# Designing a minibinder for a bacterial PIN domain protein

The target is a predicted bacterial nucleic acid-binding protein containing a PIN domain.

Target sequence: MKILFDTNILVDALTEREPFAANASLLLAHVEKHHIQGYLAATTITTLSYLLSKYGSKPLAWQQLDIILQLFEISEINKFIIQQAHSLQAIDFEDAVLYCAAAHSGCHAIVTRNIKDFKTSPIPVYTPDELLVILAIK

Starting binder sequence: NESEREELREQLEAAERLSERFAESFREYMRVVRALRESAENEPDGSERLRRIRRRIREQWRAHSEFARANQRTIRLLRERLAQ

Co-folded model of the target and the binder:
Amino acid sequence: MKILFDTNILVDALTEREPFAANASLLLAHVEKHHIQGYLAATTITTLSYLLSKYGSKPLAWQQLDIILQLFEISEINKFIIQQAHSLQAIDFEDAVLYCAAAHSGCHAIVTRNIKDFKTSPIPVYTPDELLVILAIK
Amino acid sequence: NESEREELREQLEAAERLSERFAESFREYMRVVRALRESAENEPDGSERLRRIRRRIREQWRAHSEFARANQRTIRLLRERLAQ
Repeated sequence: MKILFDTNILVDALTEREPFAANASLLLAHVEKHHIQGYLAATTITTLSYLLSKYGSKPLAWQQLDIILQLFEISEINKFIIQQAHSLQAIDFEDAVLYCAAAHSGCHAIVTRNIKDFKTSPIPVYTPDELLVILAIK
Repeated sequence: NESEREELREQLEAAERLSERFAESFREYMRVVRALRESAENEPDGSERLRRIRRRIREQWRAHSEFARANQRTIRLLRERLAQ
């Protein structure tokens, strides 16, 4: 099962932000154990680099990014994907780019806390707890 | 020009691949919905949560059909431009 992770899921796990960190960390464990194939948009990587450097340090950011890049596949973002996302006129352009990239990568779903932000997604969108339920019923 | 036609061909191939990925995503969606239904039938105490999740996923999929139609329009337009 190929799952694109919203940036906030990674932030929740890496910063241990309660009440969200527990489910985020369980999902990362599923990626680590290869129960799911995790995907990140290229823009998520640059956002994580910025946040880890700003609120931690550059050496910590490089170490954490290395781990993330070993665990996750990267969903490509190209001109056609950007143009498609733009044509949707979504309220949140970053989210539209993310779910267009996920669809083009063949992701089966997206995991996010903000289901409402993904109403126009062409593939299913789960909350972390919903995805954990789905993984349990295999 | 030829550079523009090559860009249009690349876009058409990407849009056609996306259409195939929607067919794959639909098969996975059907598998998940079927599994949720079967689990709800076997777990009377937990069945309401599973039925709620199944309903939400089905509503999401219906709401997202517009993207697939837009992609089919894009394919038609690109084919027409390349035929000129």

Every structure and outcome here comes from computational prediction, with nothing measured in an assay.

## Helix 2 and the target's loop around Pro122

Problem: Do A63I and H64N improve the starting binder's complementarity with the target?

Solution: Yes, predicted binding improves. In binder helix 2, His64 rests against target Pro122. Asn64 keeps that contact and hydrogen-bonds to the backbone of target Ser121 and Ile123, while binder Ile63 meets target Lys119 more fully than alanine does. A small amide plausibly suits exposed backbone, though either mutation may contribute. This candidate becomes the template, the best design so far, on which further mutations are made.

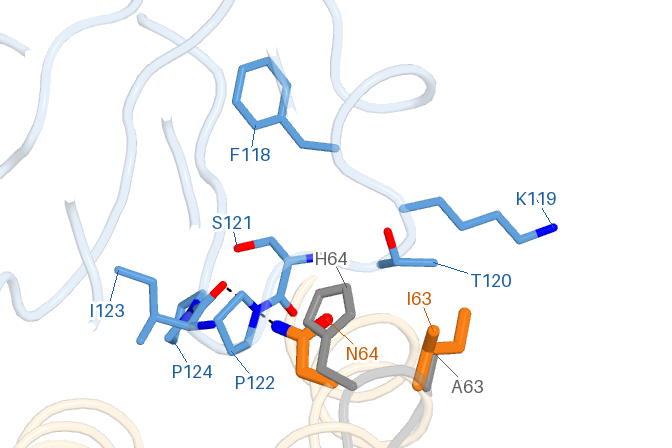
H64N and A63I beside target Lys119 and Ser121 to Pro124, with old side chains gray, new ones orange and target residues blue. The close-ups each come from a single predicted structure, whose polar contacts are dashed; some don't hold up in repeat predictions, and the text doesn't count them.

Problem: Is there any binding penalty from R56K and Q60Y?

Solution: Yes, a large predicted penalty, so the template stays. Binder Lys56 preserves arginine's contacts, including the salt bridge to target Glu130. Binder Tyr60 spreads across the target loop but gives up glutamine's hydrogen bond to the Val125 backbone, a possible cause of the drop.

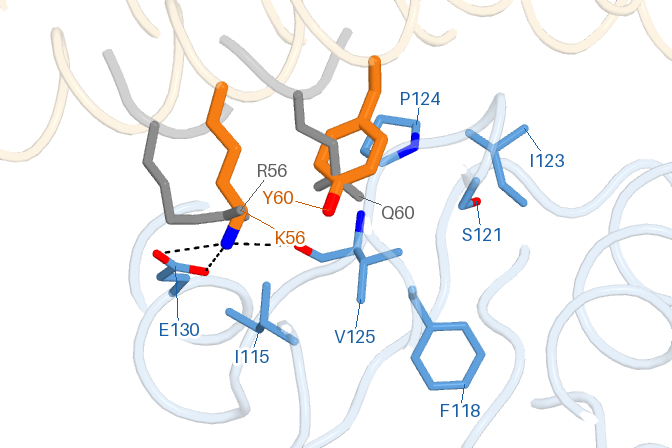
Q60Y and R56K with target Ile115, Ile123, Val125 and Glu130.

Problem: Is binding gained or reduced with R56K and I57V?

Solution: Neither; predicted binding is about unchanged, and the template stands. The binder shifts, with Lys56 keeping only its salt bridge to target Glu130 and the shorter Val57 losing target Tyr126. New contacts along binder helix 1 may compensate.

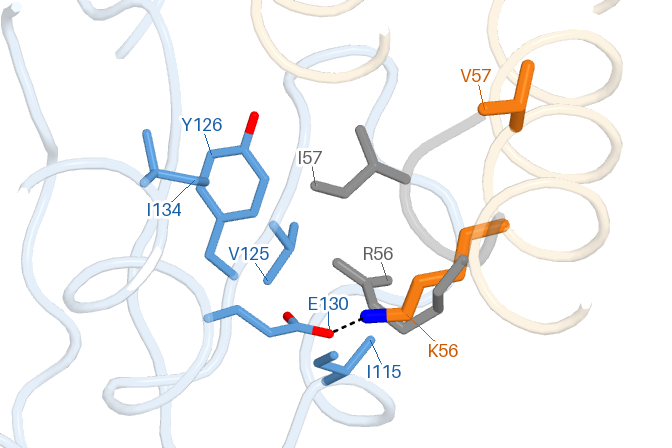
R56K and I57V near target Val125, Tyr126 and Glu130.

## Helix 1 along the target's Phe80 and His104

Problem: Q11D and R21N: good idea or bad idea for binding?

Solution: Good idea; predicted affinity rises, and both mutations enter the template. Binder Asp11 touches target Phe80 as glutamine does. Binder Arg21 only leans on target Gly106, whereas Asn21 adds hydrogen bonds to the backbone of target Ala103 and His104. A short amide seems suited to this helix end, although it is not tested alone.

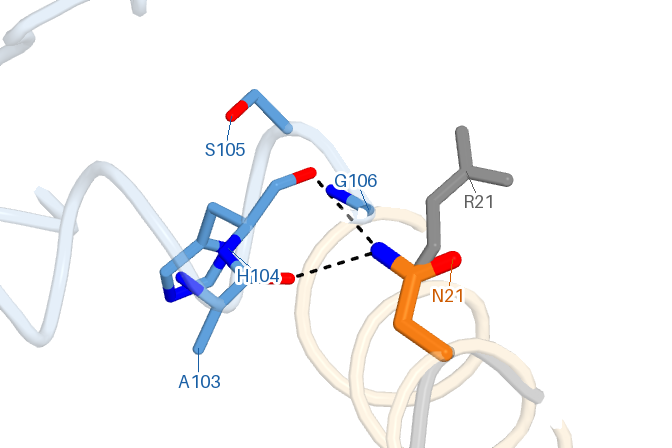
R21N beside target Ala103, His104 and Gly106.

Problem: Do D11F and S25D give a better fit to the target?

Solution: No, modelled binding worsens, and neither is kept. Binder Phe11 extends its contact from target Phe80 to Lys79 and Gln83. However, binder Asp25 loses serine's hydrogen bond to the target's His108 backbone and only grazes that loop, which may outweigh the added contact.

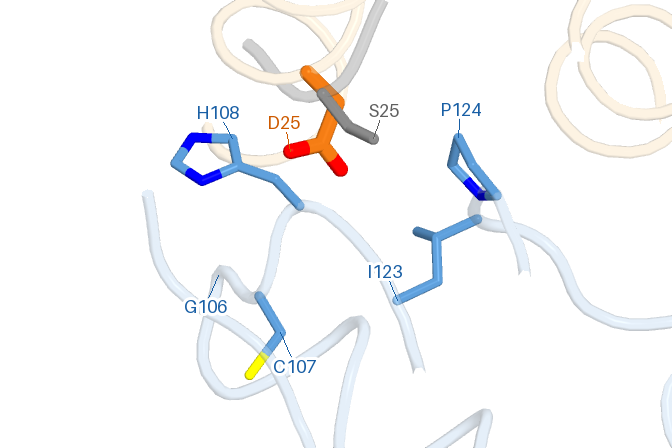
S25D near target Gly106, Cys107 and His108.

## Both helices across the target's face

Problem: Do A35W and F67K carry a binding penalty?

Solution: Yes, a heavy one in the prediction, so both are dropped. Binder Trp35 adds target Val133 to alanine's contact with Ile137. Binder Phe67 sits among target Gln84, Leu88, Cys100 and Pro122; lysine retains only Pro122, hydrogen-bonds to the Ser121 backbone, and the binder moves. A charged chain is probably a poor substitute for a ring in this largely nonpolar pocket.

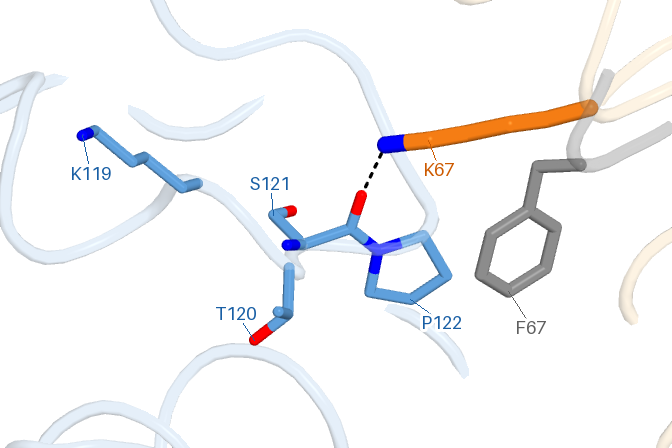
F67K near target Ser121 and Pro122, with the old binder laid onto the new pose.

Problem: Do E28K and Q60D strengthen or weaken binding?

Solution: They sharply weaken predicted binding, and the template is retained. There, binder Glu28 touches target Met1 and His108, and binder Gln60 hydrogen-bonds to the target's Val125 backbone. Aspartate is shorter and lacks an amide donor, but the candidate cannot be placed reliably, so the cause is uncertain.

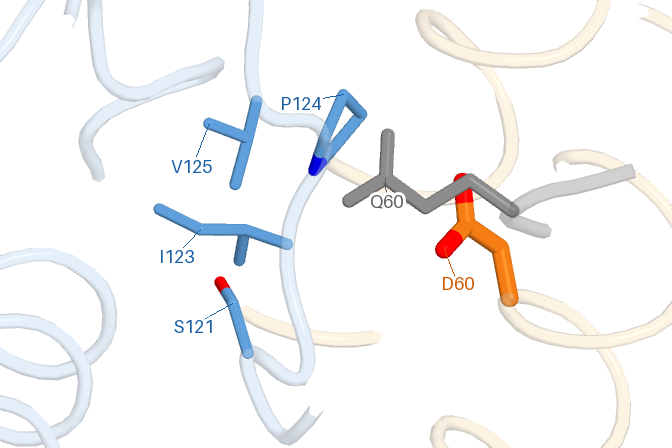
Q60D with target Ile123, Pro124 and Val125.

Problem: Are A14N, L50Y and Q60Y a good idea for binding?

Solution: A bad idea; computed binding drops, and none is adopted. Binder Asn14 keeps alanine's contact with target Phe80, while binder Tyr50 loses leucine's faint contact with target Val133. Binder Tyr60 again forfeits the bond to target Val125, suggesting that a ring cannot replace that amide.

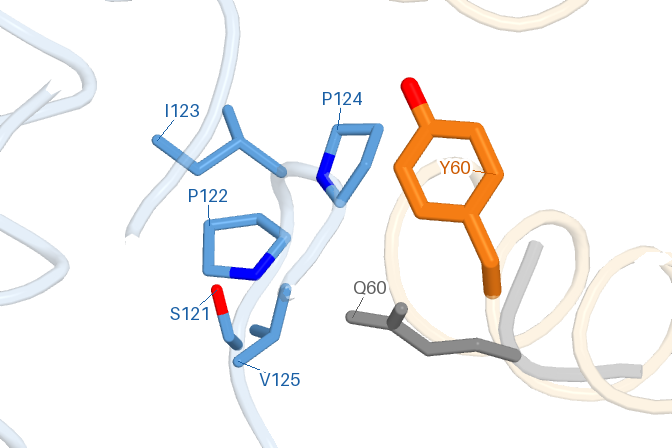
Q60Y beside target Ile123, Pro124 and Val125.

Problem: Do A14L, I53N and F67Y improve complementarity?

Solution: No, predicted binding is far worse, leaving the template unchanged. Binder Leu14 still meets target Phe80, but binder Asn53 loses isoleucine's contacts with target Glu130 and Val133. Binder Tyr67 hydrogen-bonds to the target's Thr120 backbone while leaving Gln84 and Cys100. Lost nonpolar contact at either position could be responsible.

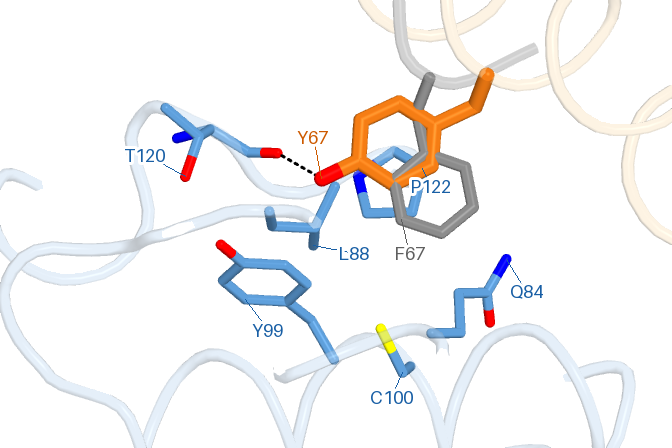
F67Y among target Leu88, Cys100, Thr120 and Pro122.

Problem: Is there a cost to binding from L18E and N21A?

Solution: Yes, a steep predicted cost, and both are set aside. Binder Glu18 trades leucine's contacts with target Ala103 and His104 for a hydrogen bond to Gln84. Binder Ala21 cannot make asparagine's bonds to the same pair, so that helix end is probably held more loosely.

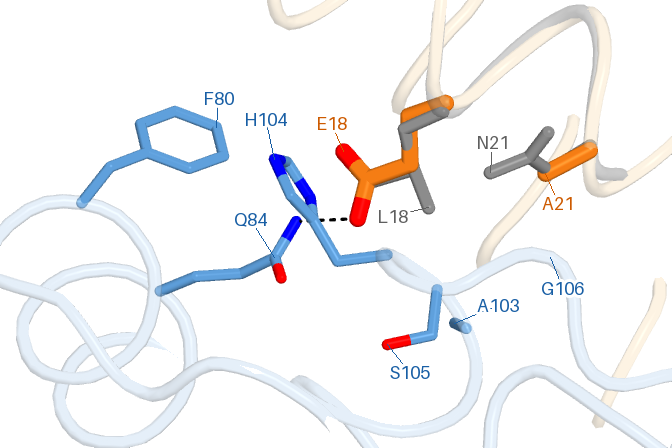
L18E and N21A near target Gln84, Ala103 and His104.

Problem: Is binding gained or reduced with L18N, Q60E and N64T?

Solution: Greatly reduced, by prediction, so the template holds. The mutations replace binder Leu18, which lies against target Ala103 and His104, and the binder amides that bond to the backbone of target Val125 and Ser121. Losing those amides may matter, but no dependable binding arrangement emerges to show it.

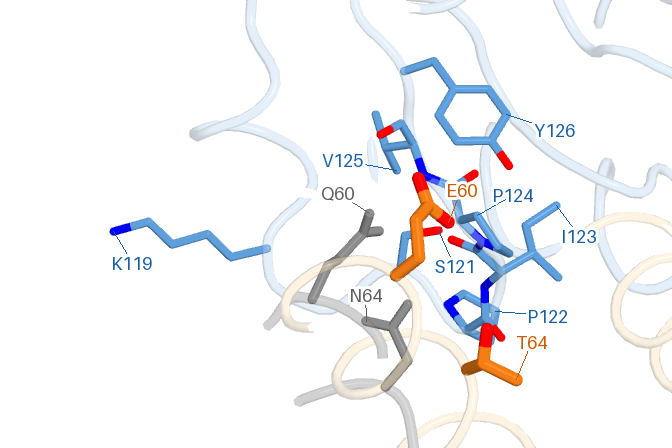
Q60E and N64T near target Ser121 to Val125, with the candidate laid onto the earlier design's pose.

## The target's His104 and its C-terminal stretch

Problem: A14N, L18D and E28V: good or bad for binding?

Solution: Good; expected affinity rises, and this becomes the template. Binder Asn14 now touches target His104 as well as Phe80. Binder Asp18 gives up leucine's contact with target Ala103 but hydrogen-bonds to Gln84 and His104, and binder Val28 preserves glutamate's contacts with target Met1 and His108. Binder Arg17 also engages the His104 backbone. This polar network may explain the gain, with aspartate staying against His104 where the earlier glutamate does not, but no mutation is isolated.

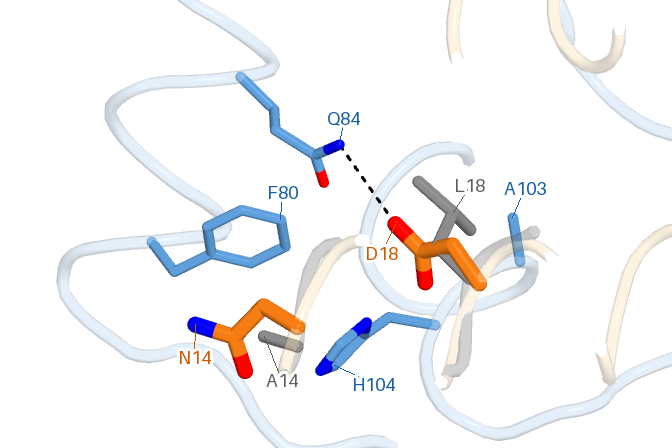
L18D and A14N with target Phe80, Gln84 and His104.

Problem: Do N14D and I57A make the interface more complementary?

Solution: No, modelled binding worsens greatly, and both are discarded. Binder Asp14 keeps asparagine's contacts with target Phe80 and His104, while binder Ala57 loses target Tyr126. Valine also loses Tyr126 without a net penalty, so the deeper truncation or the new charge near binder Asp18 may be involved.

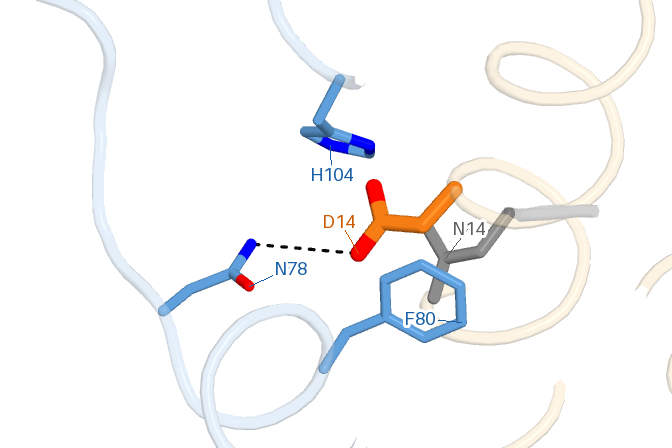
N14D beside target Phe80 and His104.

Problem: Any binding penalty from R49V and R56K?

Solution: Yes, a predicted penalty, so the template remains. Binder Val49 meets target Glu130 and Val133, where arginine has only fleeting contact nearby. Binder Lys56, however, loses arginine's salt bridge to target Glu130 and its bond to the Val125 backbone. Lysine's contacts vary between candidates, suggesting that arginine is the steadier choice.

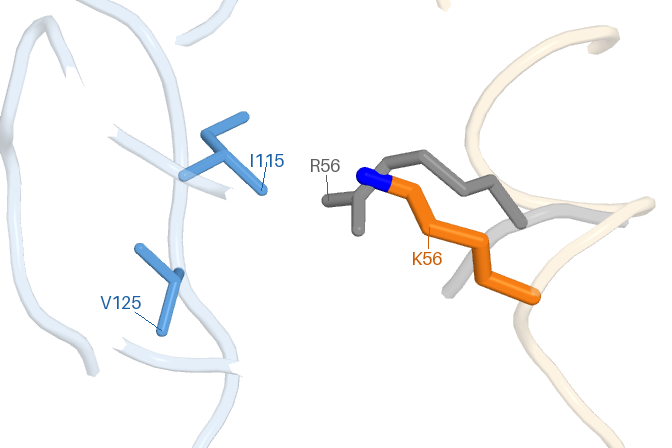
R56K near target Ile115 and Val125, with the old binder laid onto the new pose.

Problem: Does binding rise or fall with N21Y and N64H?

Solution: It is predicted to fall a long way, and neither is carried forward. Rings replace the binder asparagines that bond to the target backbone at Ala103 and His104, and at Ser121 and Ile123. They may fit these sites poorly, though the modelled complex is too uncertain to tell.

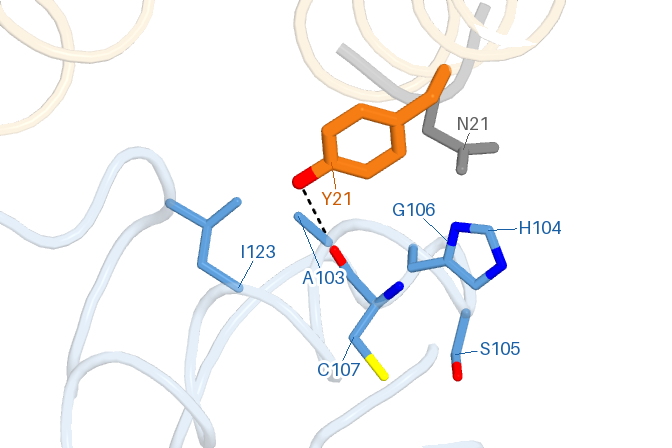
N21Y with target Ala103, His104 and Gly106.

Problem: What about I53M and F67W, good idea or bad?

Solution: Good idea; computed affinity rises, and both join the template. Binder Met53 keeps isoleucine's contacts with target Glu130 and Val133 and reaches Ile134. Binder Trp67 retains phenylalanine's contacts with target Leu88 and Pro122, adds Tyr99, Cys100 and Ser121, and hydrogen-bonds to the Thr120 backbone. Tyrosine also bonds there, so fuller nonpolar contact at both positions is the likelier explanation.

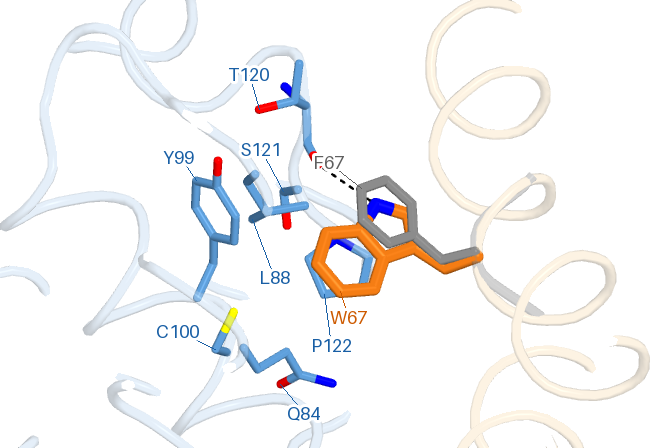
F67W among target Leu88, Tyr99, Cys100, Thr120 and Pro122.

Problem: Do D18P and I57L improve the fit at the interface?

Solution: No, predicted binding is much worse, and the template is kept. Binder Leu57 touches target Tyr126 as isoleucine does. Binder Pro18 loses aspartate's hydrogen bond to target His104 and merely brushes Ala103; proline may also distort helix 1.

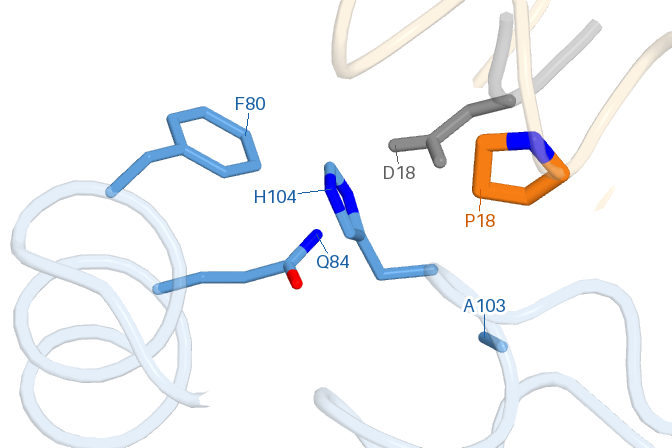
D18P near target Ala103 and His104.

## The whole interface

The best design carries Q11D, A14N, L18D, R21N, E28V, I53M, A63I, H64N and F67W. Its interface is modelled with confidence, and its predicted binding is far better than that of the starting binder.

Final binder sequence: NESEREELREDLENAERDSENFAESFRVYMRVVRALRESAENEPDGSERLRRMRRRIREQWRINSEWARANQRTIRLLRERLAQ

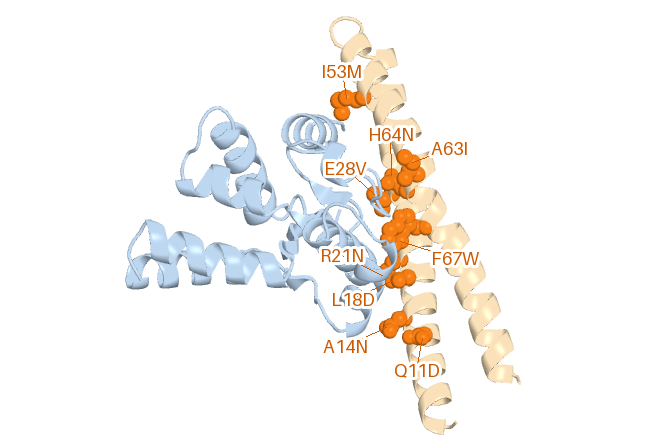
The final complex, with the target pale blue, the binder pale orange and side chains that differ from the start as orange spheres.

The predictions favor binder side chains that hydrogen-bond to exposed target backbone: Asn21 at Ala103 and His104, Asn64 at Ser121 and Ile123, and Gln60 at Val125. Binder Arg56 also bonds to Val125 and pairs with target Glu130, while binder Asn14, Arg17 and Asp18 surround target His104.

They also favor nonpolar bulk, with binder Trp67 in the target pocket lined by Leu88, Tyr99, Cys100 and Pro122, Met53 against target Val133 and Ile134, and Ile57 against target Tyr126.

Since mutations always come in combination, the warnings are tentative. On the binder, the predictions disfavor rings at 21, 60 and 64, acids at 25 and 60, lysine or tyrosine at 67, a small polar residue at 53, alanine at 21 or 57, and proline at 18.